The target is a DUF4248 domain-containing protein from Bacteroidaceae: MFDGLPEKGYICIKTKRTYMENFQIRSYGKSELALCYSPDITESAARRKLMRWIDRKPGLMGAMRAAGYNELSHTFLPLEVKLIVEALGEP

The starting binder is an antibody Fv: VH: QVQLVQSGAEVKKPGASVKVSCKAFGYTFTYYLIHWVRQAPGQGLEWVGWIIPLYNVTNYAQKFQGRVTMTRDTSISTAYMELSRLRSDDTAVYYCARSPLRTFAGPYLDYWGQGTMVTVSS VL: DIQMTQSPSSVSASVGDRVTIACRASQSVGSKLNWYQQRPGKAPQLLIYAASYLQSGVPSRFSGSGSGTDFTLTINSLQPEDFATYYCQQSSSSPLTFGGGTKLEIK

A model of the two together, with the target as the first chain:
Amino acid sequence: MFDGLPEKGYICIKTKRTYMENFQIRSYGKSELALCYSPDITESAARRKLMRWIDRKPGLMGAMRAAGYNELSHTFLPLEVKLIVEALGEP
Amino acid sequence: QVQLVQSGAEVKKPGASVKVSCKAFGYTFTYYLIHWVRQAPGQGLEWVGWIIPLYNVTNYAQKFQGRVTMTRDTSISTAYMELSRLRSDDTAVYYCARSPLRTFAGPYLDYWGQGTMVTVSS
Amino acid sequence: DIQMTQSPSSVSASVGDRVTIACRASQSVGSKLNWYQQRPGKAPQLLIYAASYLQSGVPSRFSGSGSGTDFTLTINSLQPEDFATYYCQQSSSSPLTFGGGTKLEIK
């Protein structure tokens, strides 16, 4: 009966749609966060779309780099997530 | 013409708080990070943290987590650092410094304020 | 945290000498290494950023080299105004960290 608990990535989607709960600042997979913003497309398409938004937002990639952003990592760290949501708004 | 002007020296007792200001002149305040760096008498430089005024995002060194708060007022191009629960080993000169936001080189502190001496003694 | 080790901790030299100051990081910082000069009673001033780029207004007798973990600041033809303490600082990862400083005394 409790095996239906959502995985971390699906918490954003479920929160947005089902209960209007607050988005949580924590570490996210890059695809995980991208699906929070664009839940109805593929992981790779969502990730590319999110990275395009980050690149286009004035000063955001510079701020990410000041926070230690690693383009080779599969995750955003909590500080990077905070930067993204402050600049782009919550998913 | 770039200048960072800090508030005056402070003398505090242990357990008190201090708030240091840093007013920016001669550049667009939101295009740069503001760092805070301190130097105890006769000692080296210690990074306290930074604030990104554009997004109001802060990042603190672990040893100051829970005691430091960095804020800003973009309408007057001013950054602030508040340090609470002061102890004698917080006695230091506190500097603000800026770094470019749009750089691949990582932060480098190109202009510094004059420093604010904070003395914590009984 | 990335630890920055400077050597020597102090050096005495004469006007006209060439002085070399070393900085070693505990892990690779790529080229994200900066150098600062601090004269007595003054705020630090940026000399070199990104390992080897000279900040505007800094005399050409200053140069920086290195990448990864090992970096060098060189002062050619030392001048009396170069009496100061020199710090390296990495900006590869948070927290930003400084070397312990090298005090340059002019004989």

Antibody residues carry H: for the heavy chain or L: for the light chain, numbered sequentially along each, while unprefixed residues belong to the target. All structures and binding effects here are computed, and none has been checked by experiment.

The site combines two helical stretches, around Ala63 and Leu83, with a loop containing Pro58 and Gly59. Much of it is nonpolar, and CDR-H2 covers most of it. H:Trp50 lies against Ala66, Ala67 and Leu79, H:Ile52 meets Ala63, and H:Asn59 touches Leu79. H:Tyr55 hydrogen-bonds to the Pro58 backbone and contacts Leu60, Glu86 and Ala87, while H:Val57 rests on Lys82, Leu83 and Glu86. From CDR-H3, H:Leu101 covers Gly59 and Ala63, and H:Pro107 meets Ala66. Each design is built on and compared with the incumbent, the best sequence so far.

The first design, H:p.Trp50Ile, is predicted to destabilize the complex severely. No reliable binding arrangement emerges, so its contacts are unknown. A short, branched isoleucine probably cannot span Ala66, Ala67 and Leu79 as the broad indole ring does.

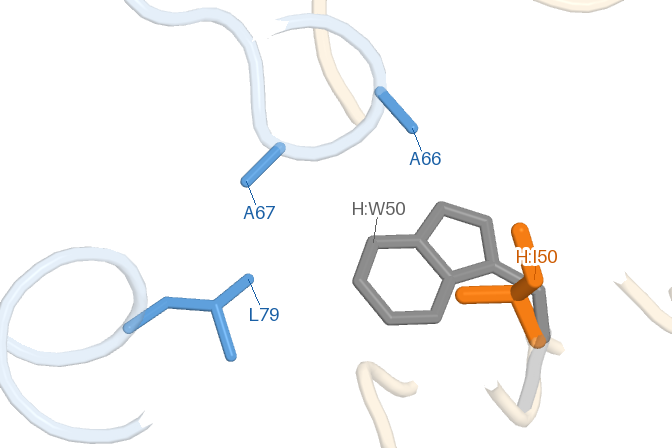
H:p.Trp50Ile is overlaid on the incumbent's pose, with the old side chain gray, the new one orange, and target residues Ala66, Ala67 and Leu79 blue. These views use one predicted model apiece and draw its polar contacts as dashes; the description keeps to bonds found in a majority of the models.

H:p.Leu54Met leaves predicted stability about the same. In CDR-H2, leucine only grazes Pro58, whereas the longer methionine settles against it. Meanwhile H:Leu101 loses contact with Gly59, which may offset the gain. The incumbent stands.

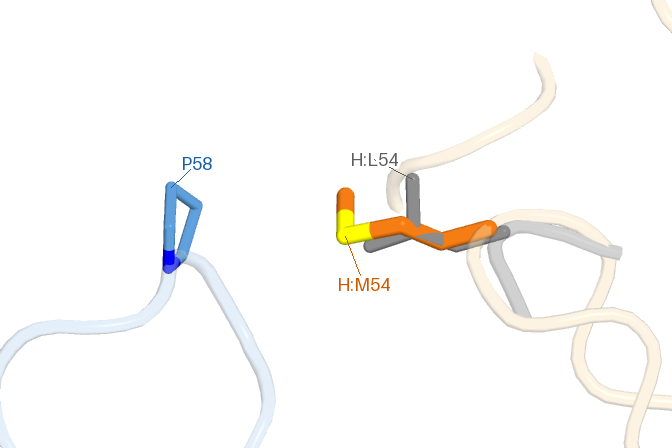
H:p.Leu54Met is shown beside target residue Pro58.

H:p.Pro107Leu is predicted to stabilize the complex and becomes the incumbent. Both side chains contact Ala66, but leucine may cover its methyl group better, or free CDR-H3 from proline's backbone constraint. Elsewhere, H:Tyr55 gains contact with Leu83 and H:Val57 loses Glu86.

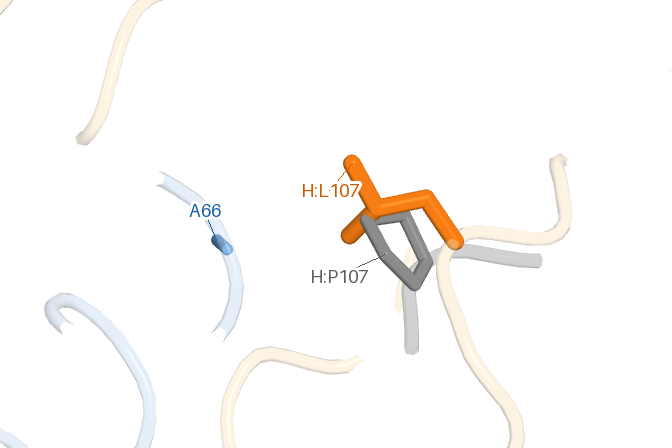
H:p.Pro107Leu is shown with target residue Ala66.

With H:p.Val57Trp, the prediction is strong destabilization, and valine stays. In the incumbent it fits against Leu79, Lys82 and Leu83, but the variant cannot be placed with confidence. Tryptophan is probably too bulky for a position so close to the helix.

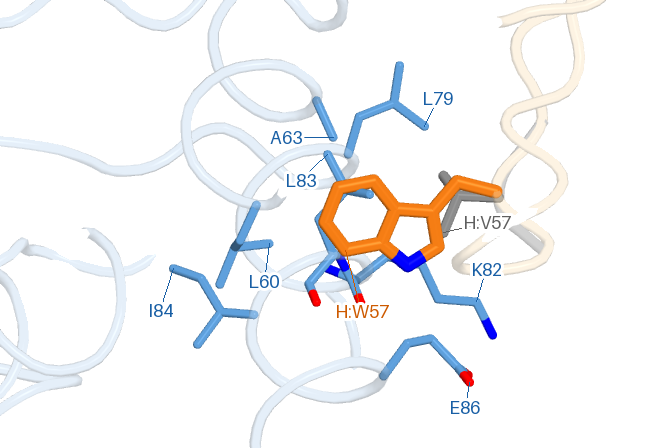
H:p.Val57Trp is overlaid on the incumbent's pose among target residues including Leu79, Lys82, Leu83 and Glu86.

H:p.Leu33Val makes no appreciable difference to predicted stability and is not retained. Shortening this CDR-H1 side chain reduces its contact with Ala66 to a graze, while H:Val57 regains Glu86. Close packing from H:Leu33 appears dispensable.

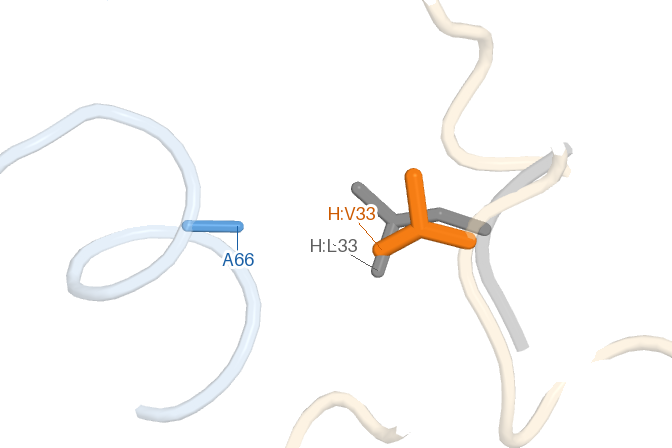
H:p.Leu33Val is shown near target residue Ala66.

The paired mutations H:p.Thr58Ser/H:p.Leu101Glu are predicted to destabilize the complex greatly, and both are dropped. In the incumbent, H:Thr58 in CDR-H2 only brushes Leu79, while H:Leu101 lies over Gly62 and Ala63. The variant yields no dependable pose. Burying a carboxylate against glycine and alanine is a plausible cost, although this design cannot separate the two mutations.

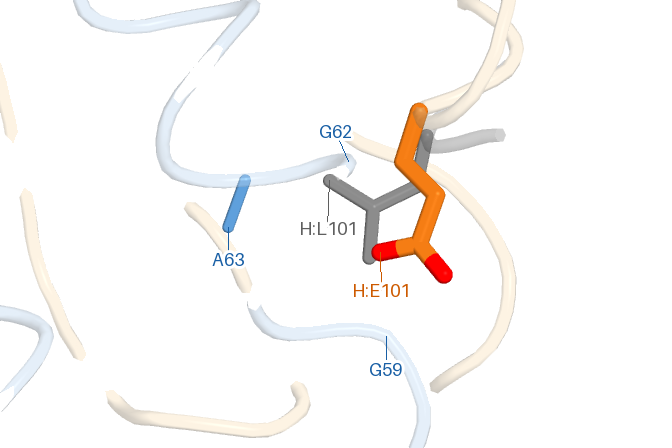
H:p.Leu101Glu is shown with target residues Gly59, Gly62 and Ala63.

A large predicted destabilization follows H:p.Trp50Met, so tryptophan remains. Its ring contacts Leu79 in the incumbent, and the variant's placement is uncertain. Since flexible methionine fares poorly, as branched isoleucine does, this position seems to need a large, flat surface as well as hydrophobicity.

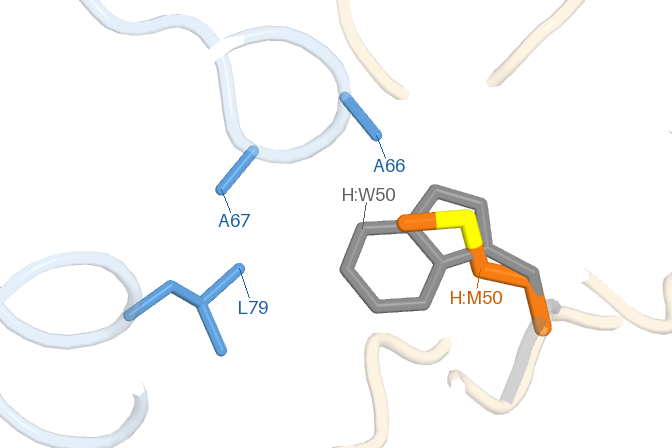
H:p.Trp50Met is overlaid on the incumbent's pose beside target residues Ala66, Ala67 and Leu79.

H:p.Leu54Tyr is predicted to destabilize the complex sharply and is set aside. Leucine sits against Gly59 in the incumbent, and no trustworthy contacts can be assigned to tyrosine. Given that methionine is tolerated, the target loop may accommodate a pliable aliphatic chain more easily than a rigid aromatic ring.

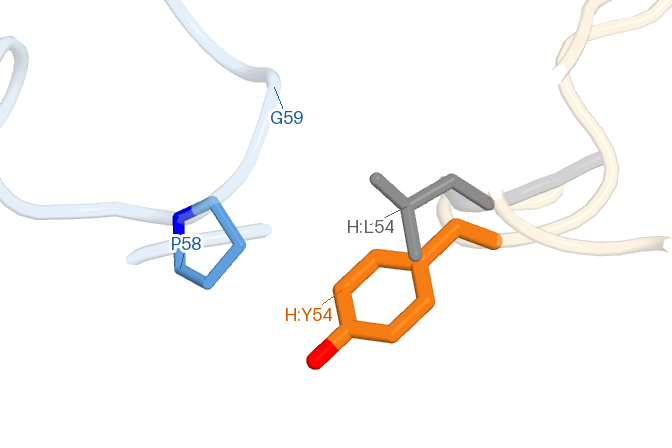
H:p.Leu54Tyr is shown next to target residues Pro58 and Gly59.

For H:p.Leu101Asn, the computed outcome is a far less stable complex, and the incumbent holds. Leucine's packing over Gly62 and Ala63 gives way to an unresolved binding mode. Asparagine is uncharged, so this result and the glutamate design together suggest that the patch needs nonpolar cover. Glycine and alanine have no side-chain groups to replace the water that a polar residue gives up on burial.

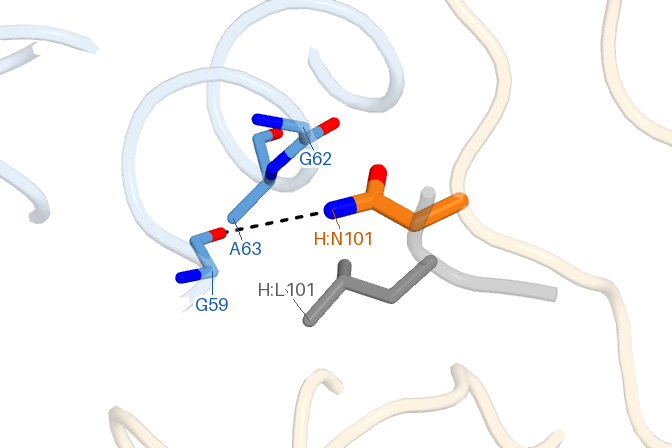
H:p.Leu101Asn is shown with target residues Gly59, Gly62 and Ala63.

H:p.Tyr55Arg is expected to destabilize the complex heavily and is not kept. The incumbent's tyrosine hydrogen-bonds to the Pro58 backbone and nestles among Leu60, Ala63, Leu83, Glu86 and Ala87. The variant has no convincing pose. Arginine could in principle pair with Glu86, but its charge probably suits the otherwise nonpolar surroundings poorly.

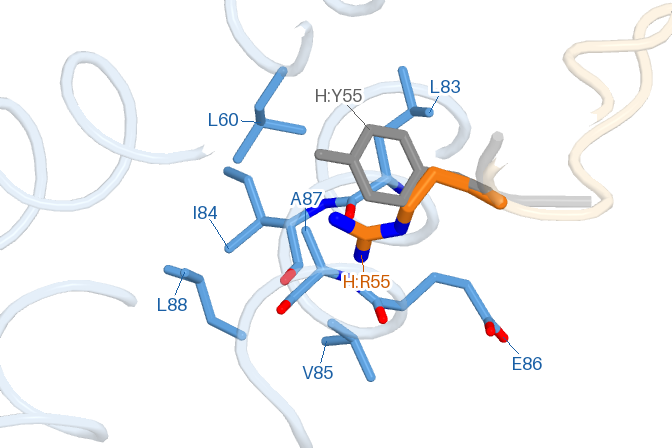
H:p.Tyr55Arg is overlaid on the incumbent's pose among target residues including Leu60, Leu83, Glu86 and Ala87.

L:p.Tyr53Arg is predicted to stabilize the complex and joins H:Leu107 in the incumbent. Neither residue at this CDR-L2 position makes a persistent contact with the target. H:Val57 picks up Glu86, but that also happens in the neutral H:p.Leu33Val design, so the contacts do not explain the gain.

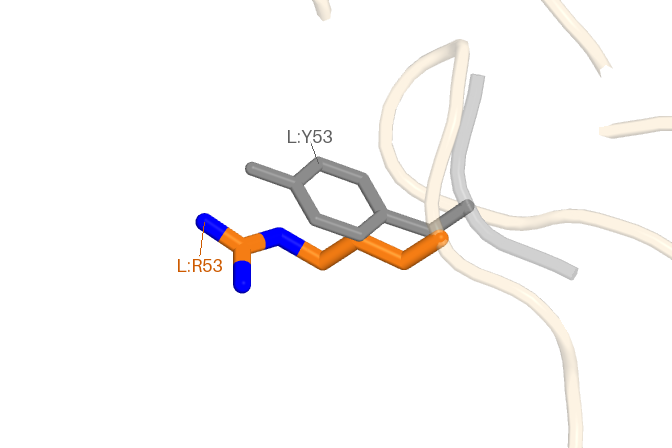
L:p.Tyr53Arg is shown with no target residue close enough to draw.

Predicted stability is essentially unchanged by H:p.Thr58Val, and threonine stays. The mutation exchanges a hydroxyl for a methyl group, and both side chains merely skim Leu79. There is probably too little contact for the added hydrophobicity to matter.

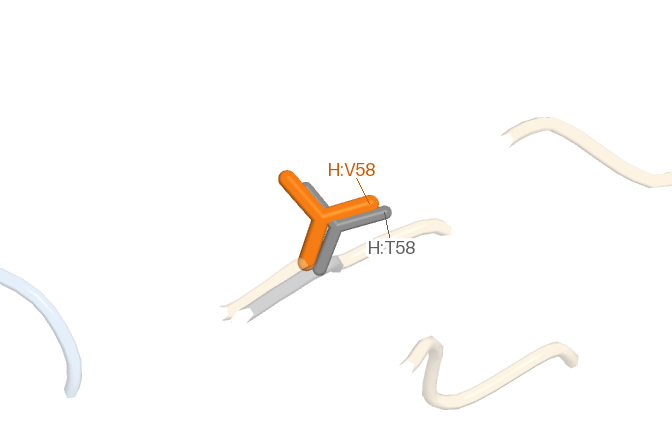
H:p.Thr58Val is shown without target residues, as none lies within drawing range.

H:p.Tyr55Gln strongly destabilizes the modeled complex and is discarded. Tyrosine bonds to the Pro58 backbone while touching Leu60, Leu83, Glu86 and Ala87, whereas the variant cannot be reliably positioned. Glutamine and arginine can both donate hydrogen bonds, so their results suggest that the ring matters, filling the space and holding the hydroxyl in place.

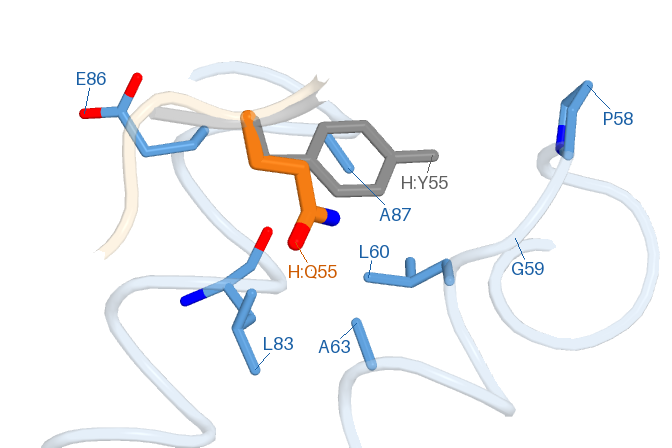
H:p.Tyr55Gln is overlaid on the incumbent's pose with target residues including Pro58, Leu60, Leu83, Glu86 and Ala87.

H:p.Phe104Thr is predicted to stabilize the complex and is carried forward. This CDR-H3 position contacts Arg65 both before and after. A small, polar threonine may sit more comfortably beside the charged side chain, though no new hydrogen bond appears and the contacts leave the cause open.

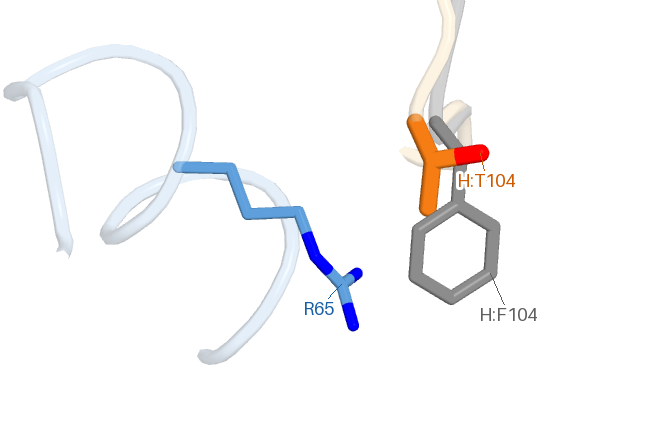
H:p.Phe104Thr is shown beside target residue Arg65.

Together, H:p.Tyr31Asp/H:p.Leu33Ile are predicted to stabilize the complex, and both enter the incumbent. Within CDR-H1, neither H:Tyr31 nor H:Asp31 holds a lasting target contact, and H:Ile33 grazes Ala66 as leucine does in the preceding incumbent. The contacts offer no explanation, and neither mutation can be credited alone.

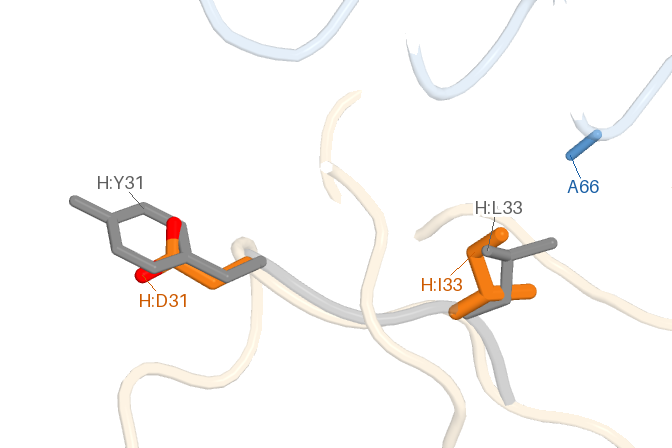
H:p.Tyr31Asp/H:p.Leu33Ile are shown with target residue Ala66.

The best design of the series carries H:p.Tyr31Asp/H:p.Leu33Ile/H:p.Phe104Thr/H:p.Pro107Leu/L:p.Tyr53Arg. It is predicted to form a far more stable complex than the starting antibody, and its interface is modeled with confidence.

Its sequence is: VH: QVQLVQSGAEVKKPGASVKVSCKAFGYTFTDYIIHWVRQAPGQGLEWVGWIIPLYNVTNYAQKFQGRVTMTRDTSISTAYMELSRLRSDDTAVYYCARSPLRTTAGLYLDYWGQGTMVTVSS VL: DIQMTQSPSSVSASVGDRVTIACRASQSVGSKLNWYQQRPGKAPQLLIYAASRLQSGVPSRFSGSGSGTDFTLTINSLQPEDFATYYCQQSSSSPLTFGGGTKLEIK

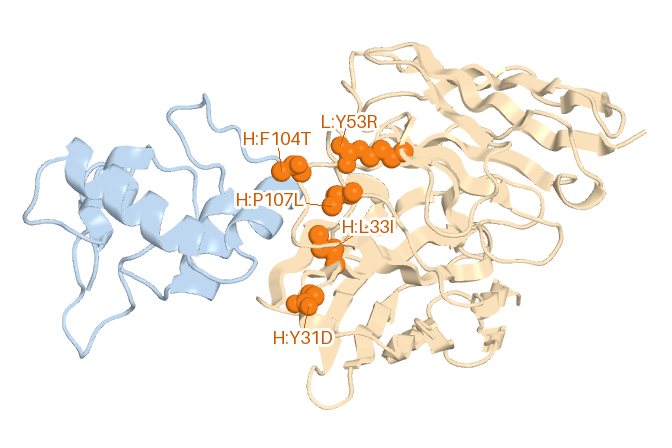
The whole final complex is shown with the target pale blue, the binder pale orange, and side chains that differ from the start as orange spheres.

Against this target, the predictions favor a largely nonpolar heavy-chain surface built around aromatic residues. H:Trp50 supplies a broad ring over Ala66 and Leu79, and H:Tyr55 packs between Leu60 and the Leu83 helix while bonding to the Pro58 backbone. Alongside them belong a compact H:Val57 against that helix and a hydrophobic H:Leu101 over Gly59, Gly62 and Ala63. H:Ile52 and H:Asn59 also make contact, but no alternatives are tested there.

In CDR-H3, the predictions prefer H:Leu107 to proline against Ala66, and H:Thr104 to phenylalanine against Arg65. They also favor L:Arg53 and the H:Asp31/H:Ile33 pair, for reasons the contacts do not reveal. They argue against removing the rings of H:Trp50 or H:Tyr55, putting bulky aromatics in place of H:Leu54 or H:Val57, and replacing H:Leu101 with a polar or charged side chain.